The binder covers a patch of a peptidase A2 domain-containing protein from an unclassified Chloroflexota bacterium, made of loops and neighboring strands that mix exposed acidic side chains with prolines and tyrosines. All structures and outcomes here are computed, and none is measured in an experiment.

Target sequence: MISPYSTDYFPAAPTIEVNLGLPYETFRNGLLLAFVDTGADATIVPTRYLVELDAPIDNHKYARSQWGERRMVDIYVLDIGIGDSRILSVETIGDASGEEIVLGRDVLNKLILTLNGPNQFLELRA

Starting binder sequence: MTELEQFVKWLTRKIVIFLHSNGVPVTRDQIKIENPEEWYEKMKKLESGKIPFESEDGEKYYALVKFLPPEEEGFYPEVELKKEKQ

Structure prediction before any mutation:
């Protein structure tokens, strides 16, 4: 699967289309653009998508801020569809202020991913 | 969503994930929490109970639910789950 970088950003950003769904349910929403971020420990989902899915909070967790302080975050368990792959029961962090889905290492470490920066695309192998 | 609605969806999802992990295919609609207020009180009191259901393949089970203290103050309770054939 080949996914072009997003040129809505400068420099252009590696992105991929995903489905979000409740665990073990048919994906019912359309594809959403997600950012590939190997620097992120966890996948982050804007709360507007969680409301659309009617996803309950699974629990809370403490996460480390960028300044080393821990903060409490809301965890929503989702299945994530990427290409032909379905990644089950990902503990995603709900983000009330952000606009973008961020795929962290919790998802990315389950994929074979090649970032081709000079040609501004990424390649995904299941 | 109300607190009771959140609780019902939360518990149902815990059960669905557990059952799939144990090879029992179900949908959310097959896990019916008949007395949600009563179950909410069980959760607050860290009690146990059984939920009868029928799997996608027609087998009849109980989901055995035991609520345990939360890992941290302010977190949701831990939930221990088992299955039992009717």
């Amino acid at each position: 699967m080949i996914s072009p970088y997003s040129t809505d950003y400068f420099p252009a950003a590696p992105t991929i289309e995903v489905n979000l769904g409740l665990p073990y349910e048919t994906f019912r929403n359309g594809l959403l653009l997600a950012f590939v971020d190997t620097g992120a420990d966890a996948t982050i989902v804007p709360t507007r998508y969680l409301v659309e899915l009617d996803a309950p909070i699974d629990n809370h967790k403490y996460a480390r801020s960028q300044w080393g302080e821990r903060r409490m975050v809301d965890i929503y368990v989702l299945d994530i569809g990427i290409g032909d792959s379905r990644i089950l029961s990902v503990e995603t962090i709900g983000d009330a202020s952000g606009e973008e889905i961020v795929l962290g290492r919790d998802v990315l470490n389950k994929l074979i991913l090649t970032l081709n920066g000079p040609n501004q695309f990424l390649e995904l192998r299941a | 969503m109300t607190e009771l609605e959140q609780f019902v969806k939360w518990l149902t999802r815990k059960i669905v994930i557990f059952l799939h992990s144990n090879g029992v295919p179900v949908t959310r609609d097959q896990i019916k929490i008949e007395n949600p207020e009563e179950w909410y009180e069980k959760m607050k009191k860290l009690e146990s109970g059984k939920i009868p259901f029928e799997s996608e393949d027609g087998e009849k089970y109980y989901a055995l639910v035991k609520f345990l203290p939360p890992e941290e103050e302010g977190f949701y309770p831990e939930v221990e789950l088992k299955k039992e054939k009717q």

The binder's first helix lies across the target's P23, Y24 and D54 to D58. One binder loop reaches target E25, and another follows the target strand from N59 to Y62. Mutations are always in the binder, and each design is built on and compared with the best design so far, initially the starting sequence.

Q: What does the loop mutation E72V do?

A: It is predicted to be severely damaging. E72 rests against target Y62, whereas the valine design has no reliable bound pose. A short, branched side chain may be a poor substitute for glutamate's reach and charge.

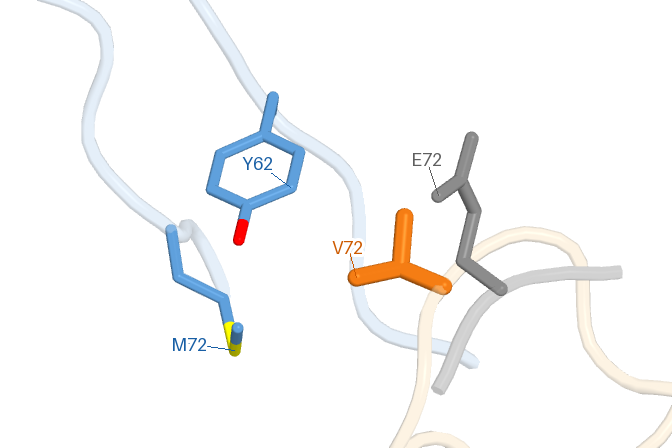
E72V near target Y62 and M72, with the old side chain gray, the new one orange and target residues blue. In every panel, a dashed line is a polar contact in that particular model; the text goes by what most predictions agree on, which may be fewer bonds.

Q: How does W10I, in the first helix, fare?

A: It underperforms badly in silico. W10 lies against target D58 and hydrogen bonds to its backbone. With isoleucine the complex cannot be modelled confidently, perhaps because this side chain has no hydrogen bond donor.

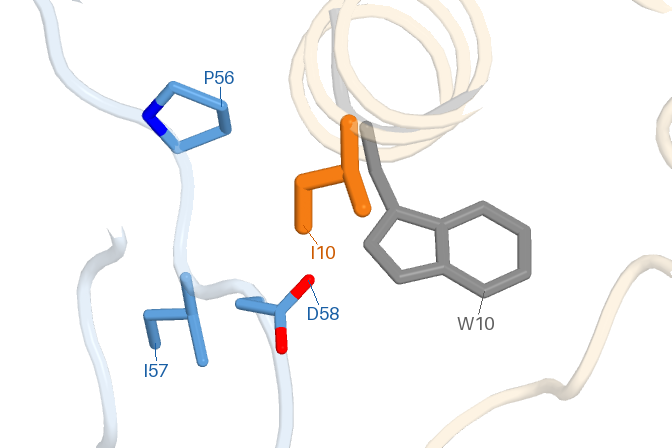
W10I laid onto the earlier pose, beside target P56, I57 and D58.

Q: What about H20Y, farther along the helix?

A: The calculation strongly disfavors it. H20 sits against target Y24, and the variant finds no dependable placement. The larger ring may fit poorly here.

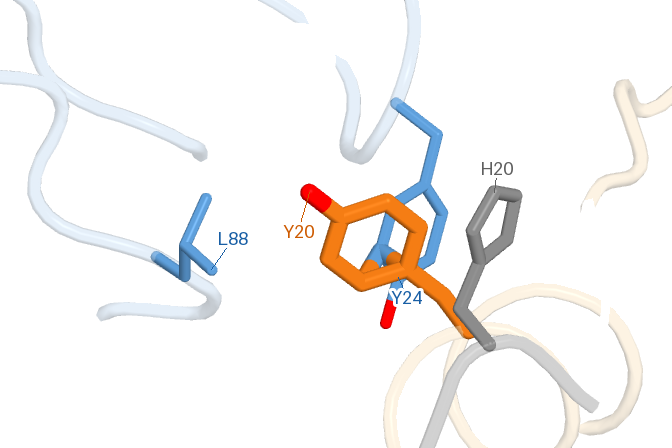
H20Y beside target Y24 and L88.

Q: What follows from R13Y, in the middle of the helix?

A: Predicted binding is stronger. R13 forms a salt bridge with target D58 and touches P23 and V77. Tyrosine instead nestles against target L22, P23 and P56 and hydrogen bonds to E25. A ring among these nonpolar residues apparently outweighs the loss of the salt bridge and of binder Q6's contacts. R13Y is carried forward.

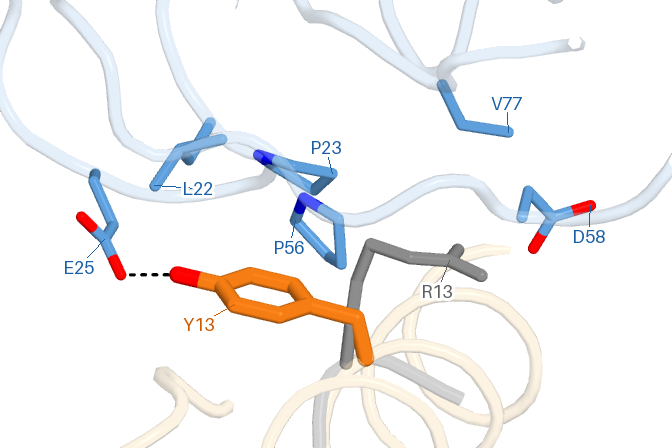
R13Y among target L22, P23, E25, P56, D58 and V77.

Q: With Y13 in place, what does H20Y do?

A: It again underperforms by a wide margin. Tyrosine keeps histidine's contact with target Y24, adds P23 and hydrogen bonds to D79, while binder K9 loses a hydrogen bond to the backbone of target D54. Added contacts do not guarantee a better prediction.

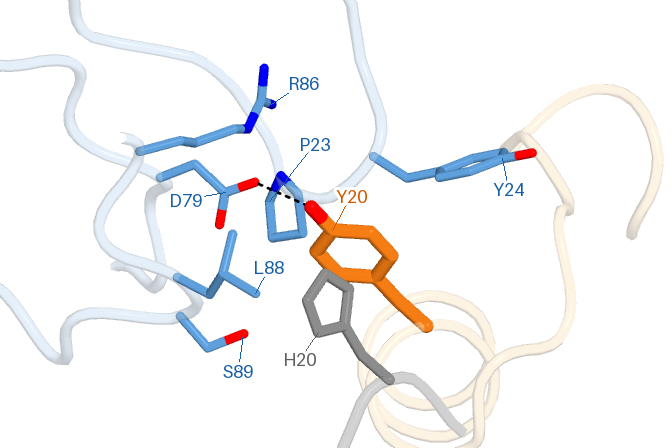
H20Y near target P23, Y24 and D79.

Q: How does the loop mutation V26I compare?

A: It is predicted to be tolerated, with no clear gain, and is not kept. Both side chains only graze target Y24, so the extra carbon probably has little to do.

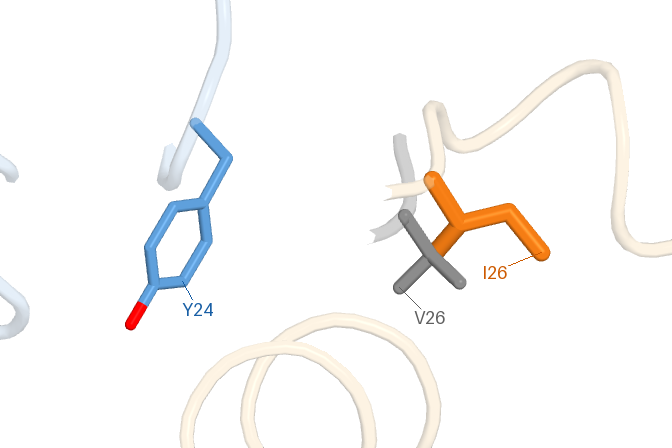
V26I beside target Y24.

Q: What happens with I17K+V24M?

A: Predicted binding is much weaker. In the helix, I17 covers target P23 and V77, but lysine trades these contacts for a salt bridge with D58. Binder position 24 makes no lasting contact in either form. Lost nonpolar packing is a plausible cause, though the mutations are not separated.

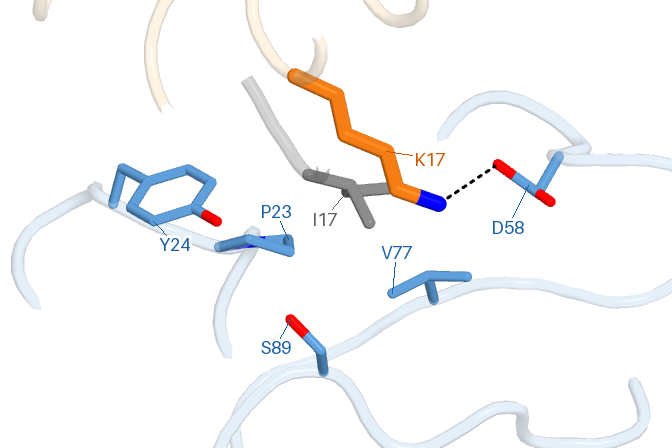
I17K near target P23, D58 and V77.

Q: What is the effect of V16M in the helix?

A: It is strongly disfavored by the calculation. Valine brushes target P23 and Y24, and methionine brushes P23 and E25. Meanwhile binder Y13 loses target L22 and its hydrogen bond to E25, and binder R28 approaches the target's like-charged R28. The longer side chain seems to unsettle its neighbors.

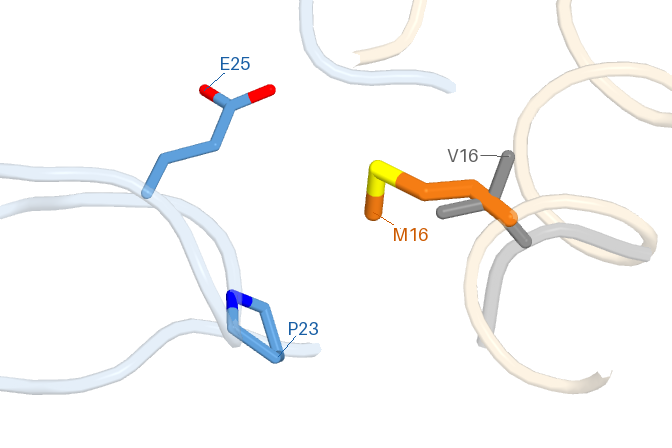
V16M near target P23 and E25, with the old binder laid onto the new pose.

Q: And F75L, in the loop along the target strand?

A: This design underperforms in silico. Phenylalanine spreads across target H60, K61, Y62 and M72, whereas leucine reaches only H60 and Y62. Leucine may give up coverage without forming a bond of its own, and new polar contacts from binder E72 and E73 do not rescue it.

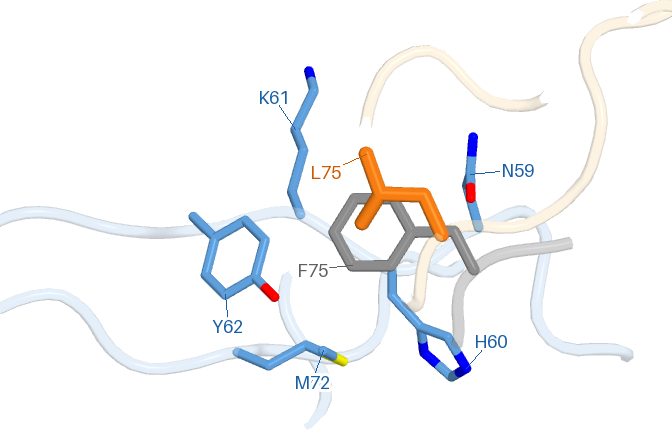
F75L against target H60, K61, Y62 and M72.

Q: How does K14N+T27S+R28E fare?

A: The combination is predicted to be highly damaging, leaving no trustworthy pose. Binder K14, in the helix, pairs with target D58, and binder R28, in a loop, pairs with target E25. Position 27 has no stable contact. Removing both positive charges from an acidic surface is the likely problem, but no single mutation can be blamed.

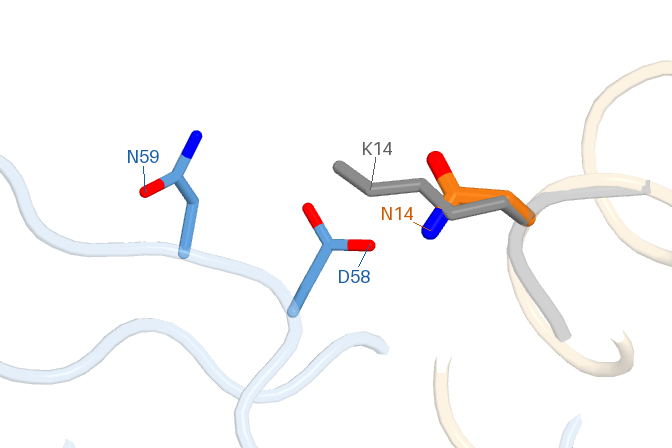
K14N laid onto the earlier pose, near target D58 and N59.

Q: What does Y13F+I17M+H20K do to the helix's interface?

A: Predicted binding is weaker. M17 still covers target P23 and V77, and K20 still meets Y24. F13 keeps target P23 and P56 and gains V77, but loses L22 and the hydrogen bond to E25. The missing hydroxyl may matter, although it is not tested alone.

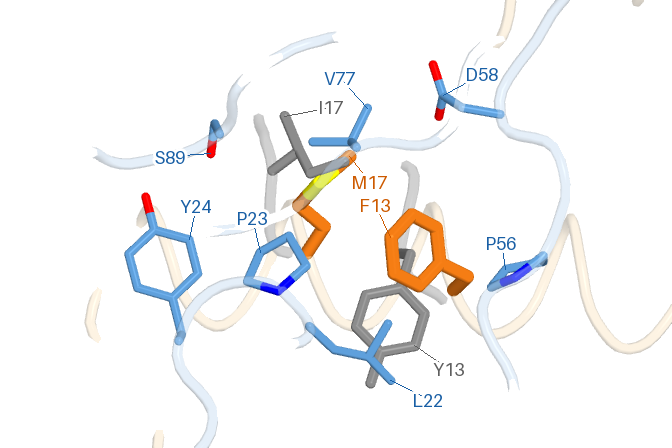
Y13F and I17M near target L22, P23, P56 and V77.

Q: What comes of the adjacent loop mutations F75S+Y76L?

A: They outperform the best design so far in silico, and both are kept. Serine replaces phenylalanine's broad packing with a hydrogen bond to the backbone of target H60. L76 lets go of target I57 but retains N59 and H60, including the backbone hydrogen bond to N59. Smaller residues may suit pairing with this strand, though the credit belongs to the two together.

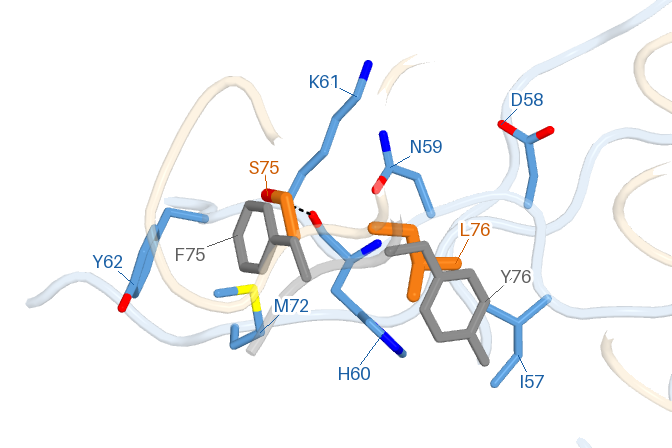
F75S and Y76L along target I57 to Y62.

Q: How does M1F+K14R+E78W compare?

A: The calculation disfavors it. R14 preserves lysine's salt bridge with target D58 and adds a hydrogen bond to its backbone. The aromatic residues at the binder's N-terminus and in its third strand lose faint contacts with target D54 and N59, respectively, and binder K9 stops packing against D54. These small shifts offer no clear explanation.

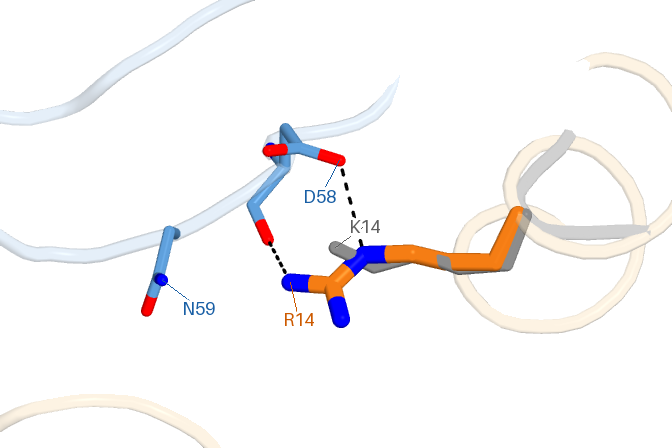
K14R near target D58 and N59.

Q: What about H20Y+L76F?

A: Predicted binding is far weaker. Y20, like histidine, touches target Y24. F76 keeps leucine's contacts and adds target I57 and D58, while binder Y13 stops packing against target E25. H20Y is the likelier cause given its earlier results, so this says little about F76.

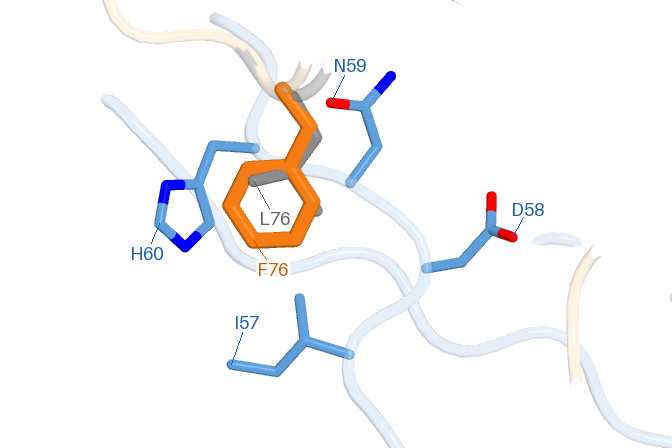
L76F beside target I57, D58, N59 and H60.

Q: What does W10R do in the helix?

A: It is predicted to be advantageous and is carried forward. Like tryptophan, arginine lies against target D58 and hydrogen bonds to its backbone. Binder Q6 regains target P56 and its hydrogen bond to I57, and M1 settles against target D54, though binder I17 loses target V77. Together with W10I, this suggests that the position needs a long side chain bearing a donor, aromatic or not.

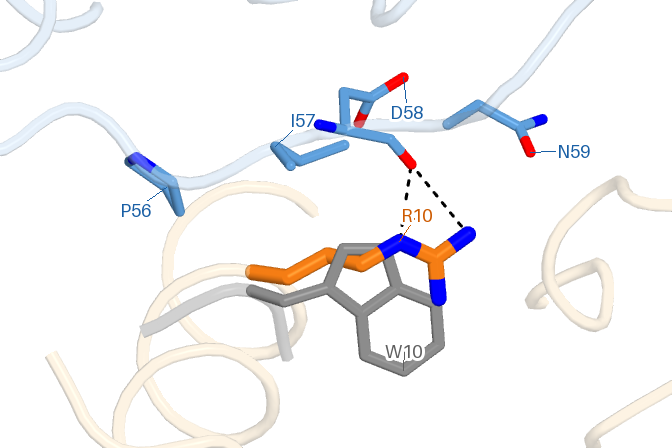
W10R near target P56, I57, D58 and N59.

Q: How does Q6N+K9L+D29E fare?

A: The calculation favors it, and all three mutations stay. Early in the helix, N6 preserves glutamine's packing on target P56 and I57 and its hydrogen bond to the I57 backbone. L9 gives up lysine's salt bridge and hydrogen bond with target D54 but stays on P56, which binder M1 now joins. Loop position 29 remains out of contact. A more nonpolar cover for the proline may help, but no mutation is isolated.

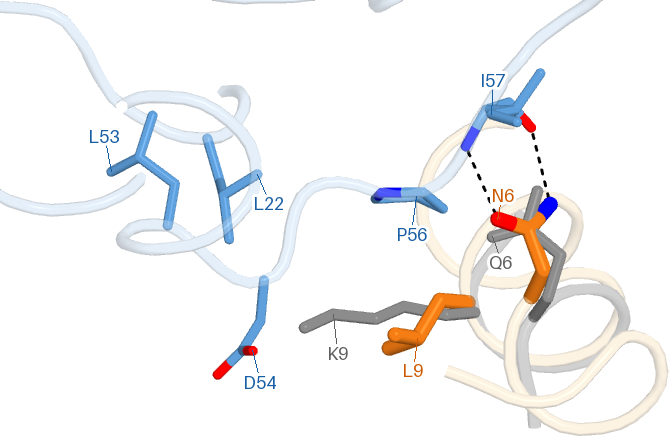
Q6N and K9L near target D54, P56 and I57.

Q: What happens with the loop mutations R28E+E72Q+L76V?

A: They underperform drastically in silico, and no convincing complex forms. Beforehand, binder R28 pairs with target E25, E72 pairs with target R70 and hydrogen bonds to the Y62 backbone, and L76 holds target N59 and H60. Reversing one charge and neutralizing another plausibly breaks both salt bridges.

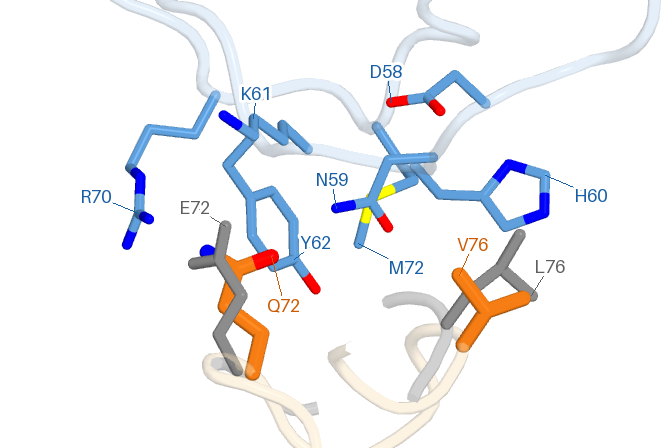
L76V and E72Q laid onto the earlier pose, near target N59, H60, Y62 and R70.

Q: What does L76V do alone?

A: Predicted binding is essentially unchanged, and leucine stays. Valine loses target H60 but keeps the packing and backbone hydrogen bond with N59, while binder R10 gains a salt bridge with target D58. This points to R28E, E72Q or the combination as the source of the previous loss.

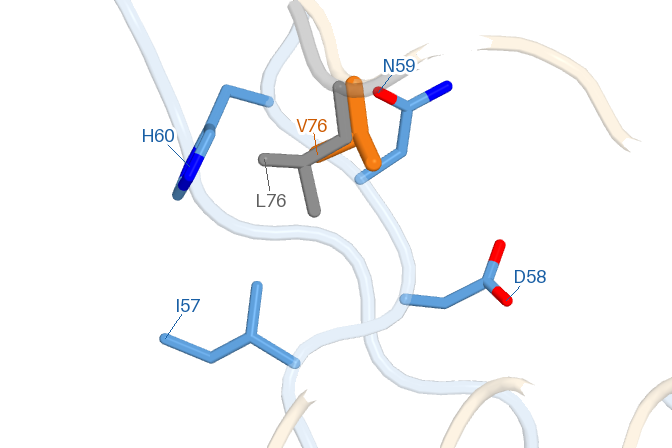
L76V beside target I57, D58, N59 and H60.

The best design overall carries Q6N+K9L+W10R+R13Y+D29E+F75S+Y76L. It has a confidently modelled interface and far outperforms the start in silico.

Final binder sequence: MTELENFVLRLTYKIVIFLHSNGVPVTREQIKIENPEEWYEKMKKLESGKIPFESEDGEKYYALVKFLPPEEEGSLPEVELKKEKQ

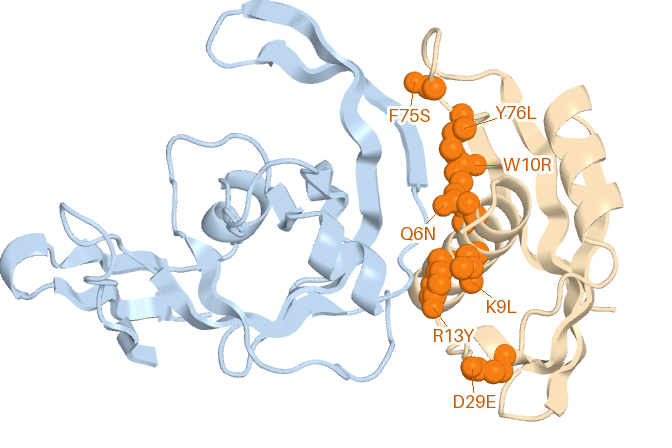
The final complex, with the target pale blue, the binder pale orange and side chains that differ from the start as orange spheres.

For this target, the predictions favor a helix with tyrosine at 13, packing among target L22, P23 and P56 and hydrogen bonding to E25, and a long donor such as arginine at 10 for the backbone of target D58. Around these, the favored design has asparagine at 6 for the target's I57 backbone and nonpolar residues at 9 and 17 over target P56 and P23. Along the target strand, serine at 75 with leucine or valine at 76 supplies hydrogen bonds to the backbone of H60 and N59.

The predictions also favor keeping binder K14, R28 and E72 opposite target D58, E25 and R70, although the evidence for the first two comes only from combined mutations. They argue against isoleucine at 10, methionine at 16, tyrosine at 20, valine at 72 and leucine at 75, and less directly against lysine at 17.